The target was a tetratricopeptide repeat protein from Actinomycetes.

Target sequence: MSGEGPERAEDSPGHPQPEGGVYEWYTRGLELIRSGSPAAALQLLVRAAEAEPSSRSIREALARAQFGARRFLEAAESFRWIVEDDPAEDYALFGLGLSLSRAGDFEGAVEHLALAVAMRPDNKDYAEALRHVRATLAARR

Starting minibinder: SEEEMNEAQRFLKALLAGETPERDGEPVDLSEEEIKRVLRRIVEEYGLSEKTYEDILRKIRERRR

Here is the predicted structure of the unmutated complex.
């Protein structure tokens, strides 16, 4: 029965918000994604991202919620934001590639999935995703 | 070879992360020409576009200063 507050984020004084607000939105959003409610997670994660627009963790959670809610172009934009900040971030490259594939941009998907594989060649999920999208692209010629 | 591709992948990852590439635990100071060869190897292996080659090279240059 520990309290719910992990260590307090600094930088809350003089602001009526939310030593728990952003963290609570973020952690609840992740739980909603896990429990199969990504549209509800979006409500919270958009607010978290507005409050801390430079947080990679929050942006990733937002992207995952967007993907789960089938907002693939929005998910691609969110993952791309992470990739622009950290071009070697393999999970964001993977998420961007999957989002582009679901949005019908198979060439962009191949490029980002191939980079994810290059960053983590031992990750079988990345390799399988690349193979799948390449097969889709080849079939569409 | 597989070892050459593994090294190229490791070097690319370090370069994009803004870190110094290593070989056998020792830093390697890659010249611009060596970086281009590493990147070309990756681009050819995965069938990537020239635009992707140029974009990655630009990002590497930005991170090396």

All structures and binding effects described here were computed rather than measured.

The first trial made the binder edit L48→R, and predicted binding was far weaker. L48, in the loop between the binder's second and third helices, had rested against the target's E111 and A114. With arginine there, the model found no reliable placement for the binder. A long, charged side chain probably fitted poorly where leucine had lain, even with a glutamate nearby.

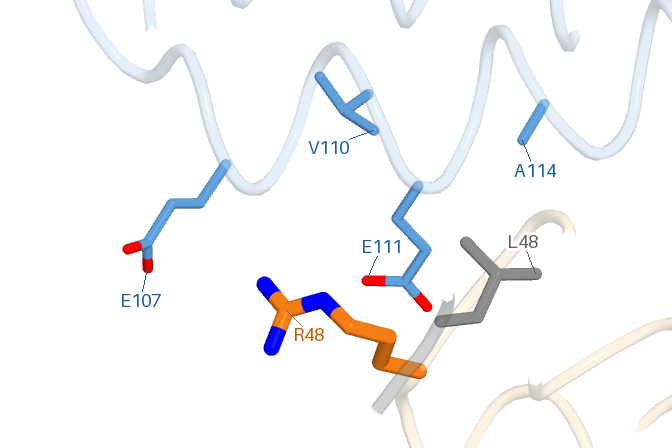
L48→R near target residues E107, V110, E111 and A114, with the old side chain in gray, the new one in orange and the target's residues in blue. Each close-up shows one of several predicted models, with close polar atoms joined by dashes; the discussion ignores those that don't recur across predictions.

With A17→D/L48→V, the binder was predicted to bind more weakly than the starting design. In helix 1, A17 had grazed the target's A88, whereas aspartate brought a negative charge close to the target's D86. The shorter valine at position 48 scarcely reached the target's E111 and A114. Repulsion and looser packing were both plausible costs, and the trial did not separate them.

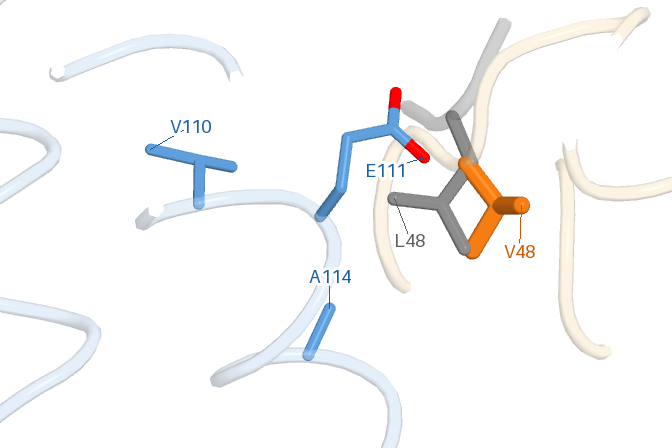
L48→V beside target residues V110, E111 and A114.

Predicted affinity decreased with K13→D. The lysine, in helix 1, had lain against the target's M119, near the like charge of R120. Aspartate kept the M119 contact and formed a salt bridge with R120. Elsewhere, binder L48 gained contact with target L115, but binder L16 and Y46 lost target P87 and A114, respectively. The disturbed packing may have outweighed the new charge pairing.

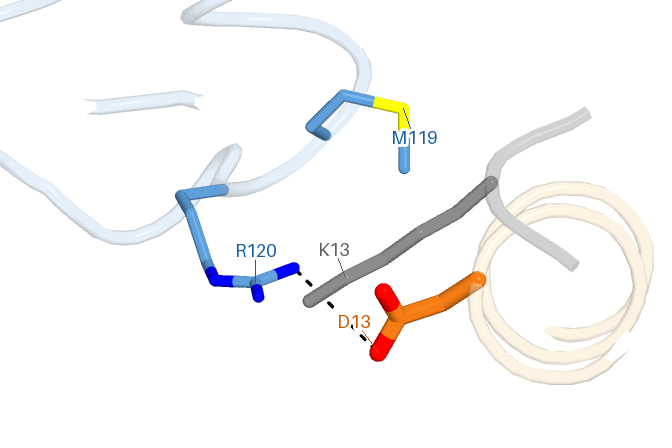
K13→D beside target residues M119 and R120.

Y46→N, in helix 2, made the design less likely to bind, by the model. Tyrosine had covered the target's A114 and V117 while its backbone made a hydrogen bond to the target's R134. Asparagine preserved only that bond. Although binder Q9 picked up contact with target A118, a small polar side chain seemed a poor substitute for a ring on this nonpolar surface.

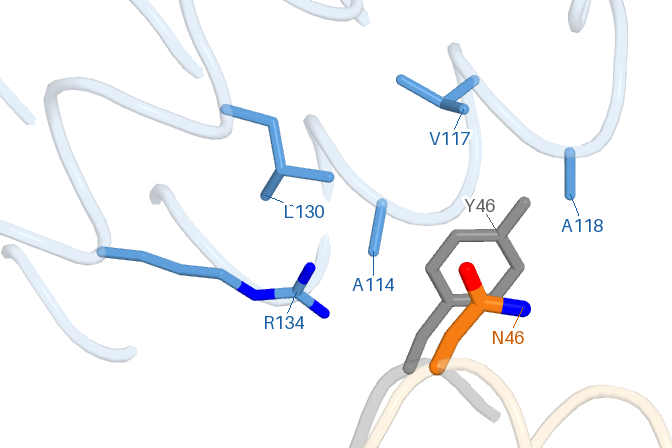
Y46→N with target residues A114, V117, A118, L130 and R134.

The edit E19→K left predicted binding about the same. Neither side chain at this binder loop position made lasting contact with the target, which probably explained why reversing the charge mattered so little. The edit was not kept.

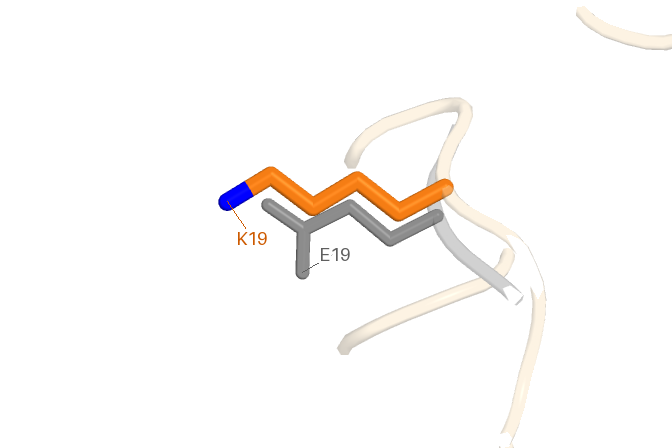
E19→K, with no target residue near enough to be drawn.

L16→M was predicted to diminish binding. From helix 1, leucine had sat against P87 and A88 in a target loop. Methionine retained P87 but exchanged A88 for the target's M119. Both side chains are hydrophobic, so the difference may have been one of shape, with branched leucine fitting the loop better than the more flexible methionine.

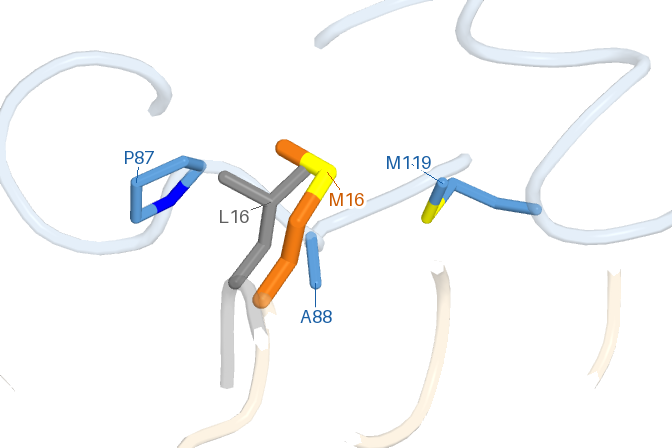
L16→M among target residues P87, A88 and M119.

The paired edits G47→V/L48→N lowered predicted affinity sharply. In the binder's loop, G47 had brushed the target's R134, and L48 had met the target's E111 and A114. The variant could not be positioned with any certainty. Valine may have restricted a turn that glycine allowed, or asparagine may have removed needed hydrophobic surface, but neither edit was tried alone.

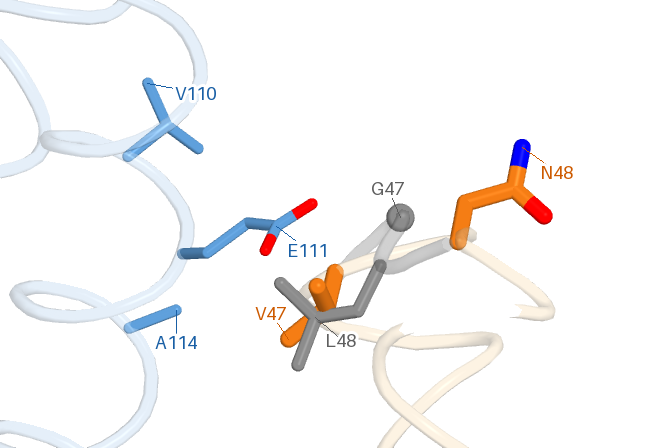
G47→V/L48→N laid onto the earlier design's pose, near target residues V110, E111 and A114.

For Q9→V/R63→F, predicted binding was weaker. In helix 1, Q9 had leaned on the target's P121, while valine only skimmed A118 and M119. In helix 3, R63 had hydrogen-bonded to the backbone of the target's D85, while phenylalanine found no stable partner. Contacts shifted elsewhere too: binder K13 and S49 gained hydrogen bonds, and binder L48 traded target E111 for L115. Either edit could have been responsible.

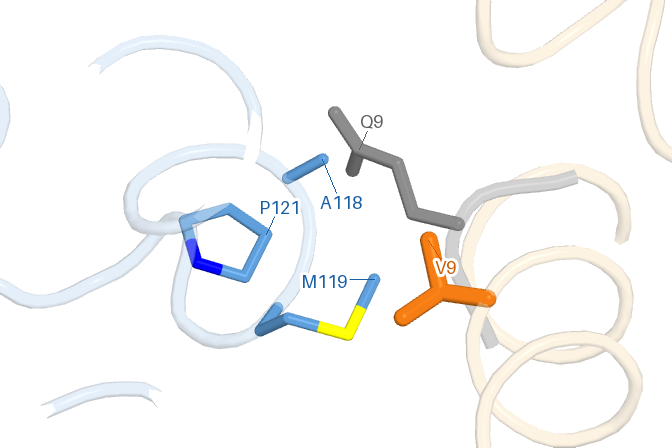
Q9→V near target residues A118, M119 and P121.

A design carrying K13→V/Y46→N was far less likely to bind, by the model. The original side chains had engaged the target's M119 and its A114 and V117, respectively, and no dependable bound arrangement emerged without them. Because Y46→N alone had cost less, the short valine at position 13 apparently added to the damage, at least once the tyrosine was gone.

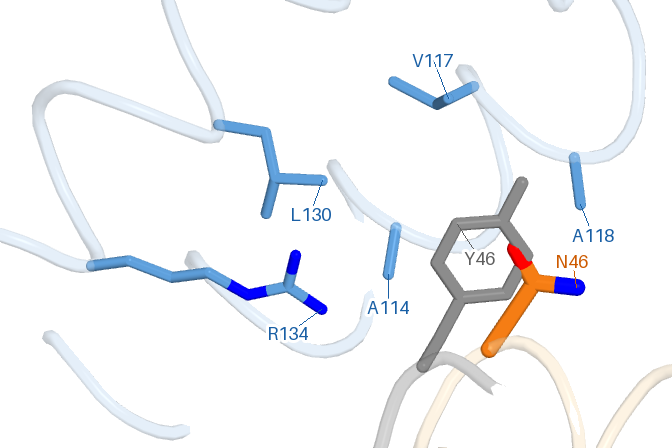
Y46→N, from the paired edit, with target residues A114, V117, A118, L130 and R134.

Y46→W brought a large decrease in predicted affinity. Tyrosine had fitted against the target's A114 and V117, but the tryptophan variant had no well-defined position on the target. Aromatic character alone was evidently insufficient, and the larger ring system may have been too bulky for the space. The starting sequence remained the best design so far.

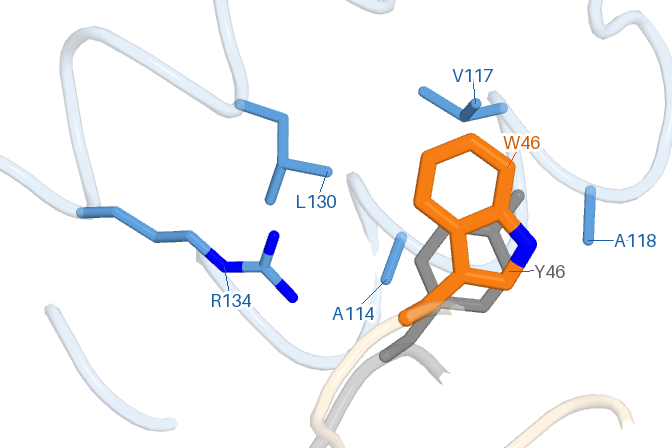
Y46→W with target residues A114, V117, A118, L130 and R134.

K13→R/E54→R was predicted to boost binding. Arginine at position 13 kept lysine's contact with the target's M119 and added a hydrogen bond to its backbone, despite remaining near the target's positive R120. Position 54, in helix 3, had no persistent target contact before or after. Binder S49 also gained a backbone hydrogen bond to target E111, while binder L12 lost M119. The bond from R13 offered the more direct explanation, though a contribution from R54 could not be excluded. Both edits were carried forward.

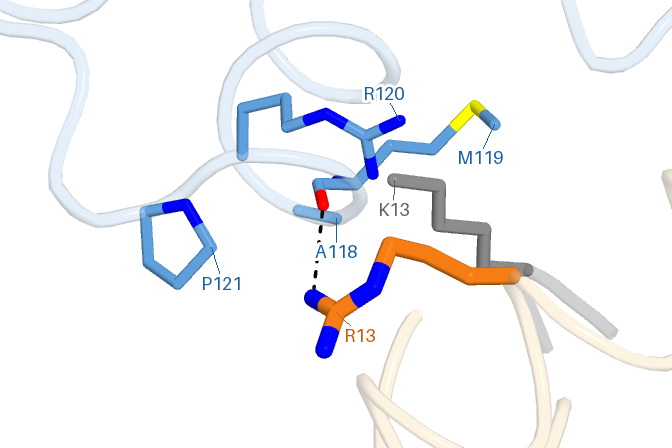
K13→R beside target residues A118, M119, R120 and P121.

Against this new best design so far, Y46→F/R63→M was predicted to bind much more weakly. Y46 now lay over the target's V117 and A118; phenylalanine kept A118 and the backbone bond to R134 but lost V117. R63 now formed a salt bridge with the target's D86 and touched P87, and methionine did neither. The missing hydroxyl, the missing charge or both could have caused the decline.

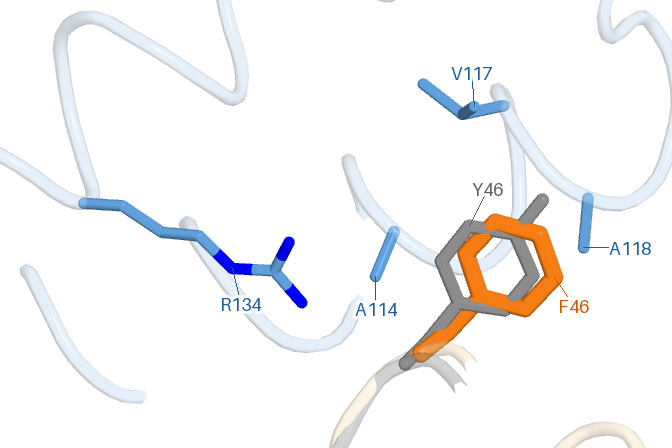
Y46→F with target residues A114, V117, A118 and R134.

With S31→D, predicted binding became far weaker. This binder loop position held no steady contact with the target as either serine or aspartate, and elsewhere binder L12 regained target M119. The contacts did not explain the result.

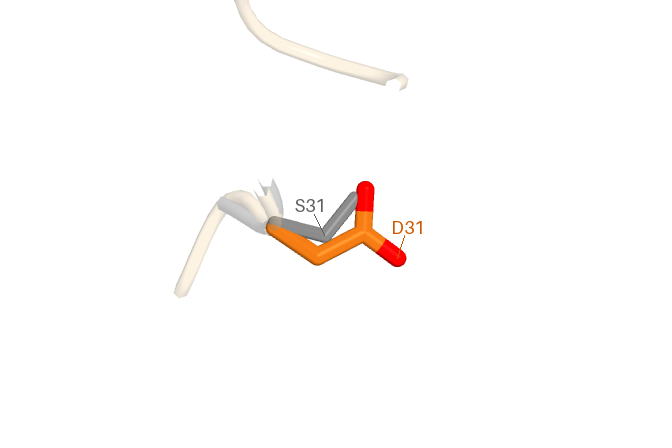
S31→D, with no target residue close enough to appear.

Q9→R increased predicted affinity. Glutamine had contacted the target's P121, and arginine extended across A118 as well. No salt bridge appeared, so the benefit may have come from the longer side chain lying along nonpolar surface. Binder L12 also recovered target M119 and binder R63 bonded to the backbone of target D85, while binder S49 lost its backbone bond to target E111. R9 joined R13 and R54 in the best design so far.

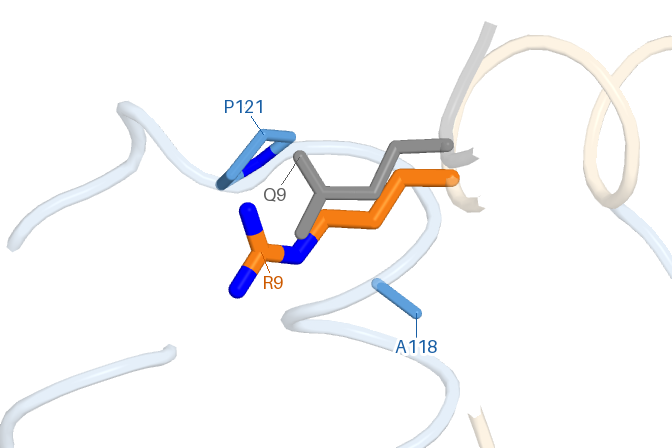
Q9→R beside target residues A118 and P121.

Y46→R was predicted to diminish binding greatly. The tyrosine had spanned the target's A114, V117 and A118, and with arginine the model settled on no trustworthy complex. Taken with the earlier replacements, this suggested that the patch favored an uncharged ring of about tyrosine's size.

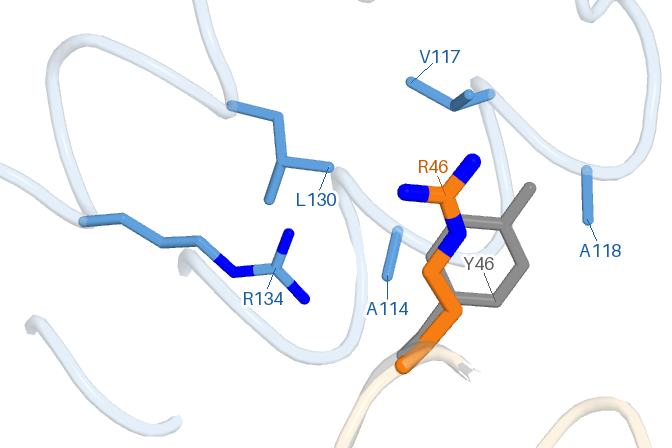
Y46→R laid onto the earlier design's pose, with target residues A114, V117, A118, L130 and R134.

The helix 3 edit T52→Y made the design much less likely to bind, by the model. Threonine had hydrogen-bonded to the target's E111. Tyrosine bonded to that residue's backbone instead and pressed against E111 and L115, while binder I56 lost its contact with L115. The bulky ring may have disrupted a close polar fit that its added packing could not replace.

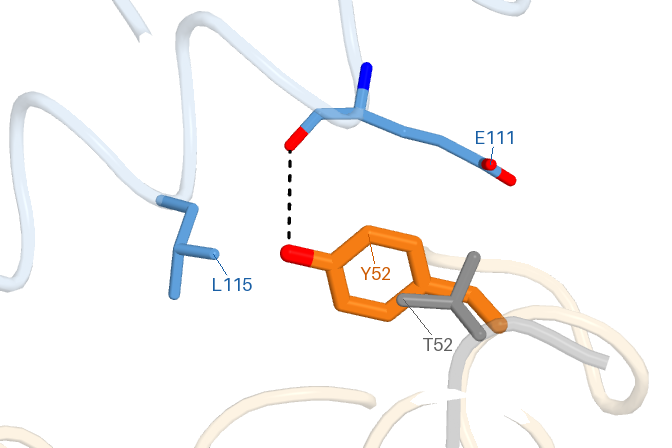
T52→Y beside target residues E111 and L115.

With L12→K/R63→M, predicted affinity decreased. In helix 1, L12 had lain against the target's M119, while R63 had bonded to the backbone of the target's D85 and touched P87. The variant sat differently on the target, with binder K12 against target F67 and binder M63 only brushing target M119, R120 and P121. Putting a charge at a hydrophobic contact, removing the arginine's hydrogen bond or both may have unseated the earlier arrangement.

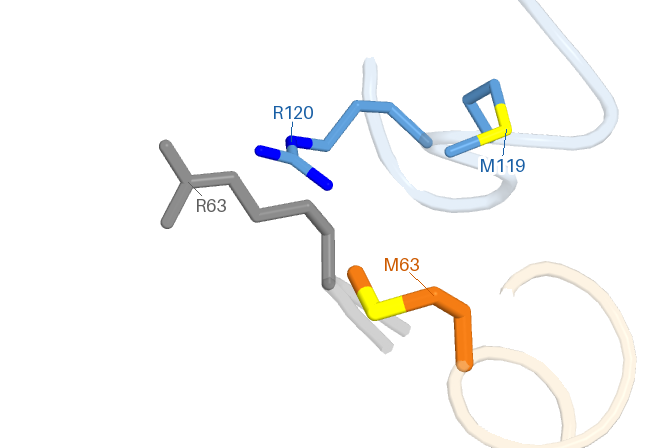
R63→M near target residues M119 and R120, with the old binder laid onto the new pose.

After I56→T, in helix 3, the binder was predicted to bind more tightly. Isoleucine had rested on the target's L115, which threonine only grazed. However, binder T52 now reached L115, binder S49 regained its backbone bond to target E111, and binder R58 formed a salt bridge with target E84, although binder L12 lost target M119. The smaller side chain may have let the helix settle more favorably. The edit was kept.

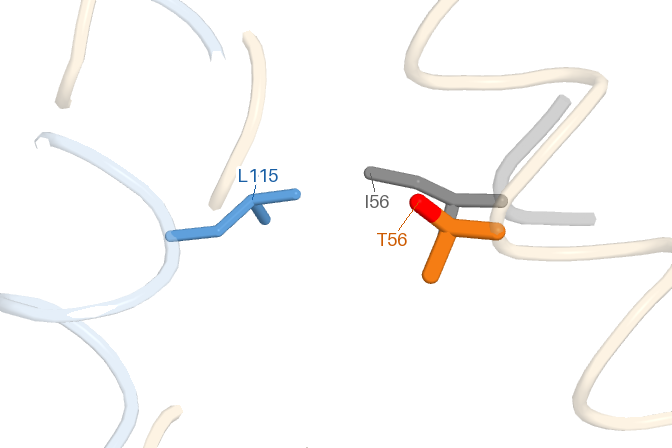
I56→T beside target residue L115.

The best design overall combined Q9→R/K13→R/E54→R/I56→T. Its predicted binding was far stronger than that of the starting design, and its interface was modelled with confidence.

Final sequence: SEEEMNEARRFLRALLAGETPERDGEPVDLSEEEIKRVLRRIVEEYGLSEKTYRDTLRKIRERRR

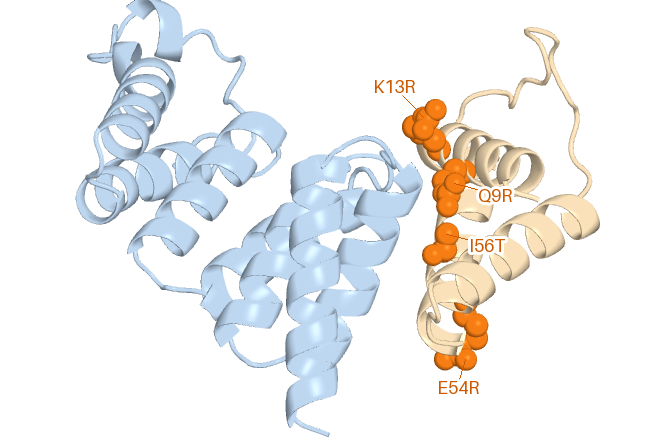
The final complex, with the target in pale blue, the binder in pale orange and the side chains that differ from the start as orange spheres.

Against this target, the predictions favored a closely fitted hydrophobic center: binder Y46 over target A114, V117 and A118, with a backbone bond to R134, and binder L48 against target E111 and A114. Every variant that altered either position fared worse. In helix 1, the predictions favored leucine at 16 against target P87, A88 and M119, and long arginines at 9 and 13, the former lying on target A118 and P121 and the latter bonding to the backbone of target M119. R13 was introduced only together with R54, so its own share remained uncertain.

Around helix 3, the preferred design offered small hydroxyl side chains, S49 and T52, to the target's E111, with a modest threonine at 56. Its positive R58 and K59 paired with the target's E84, and its R63 with the target's D86, though none of these charges was edited in isolation. The predictions argued against extra bulk at binder positions 46 and 52, charged or small polar replacements at 46 and 48, and aspartate at 13 or 31. A new salt bridge or added packing did not by itself assure a predicted gain, so each edit was best judged by its effect on the whole interface.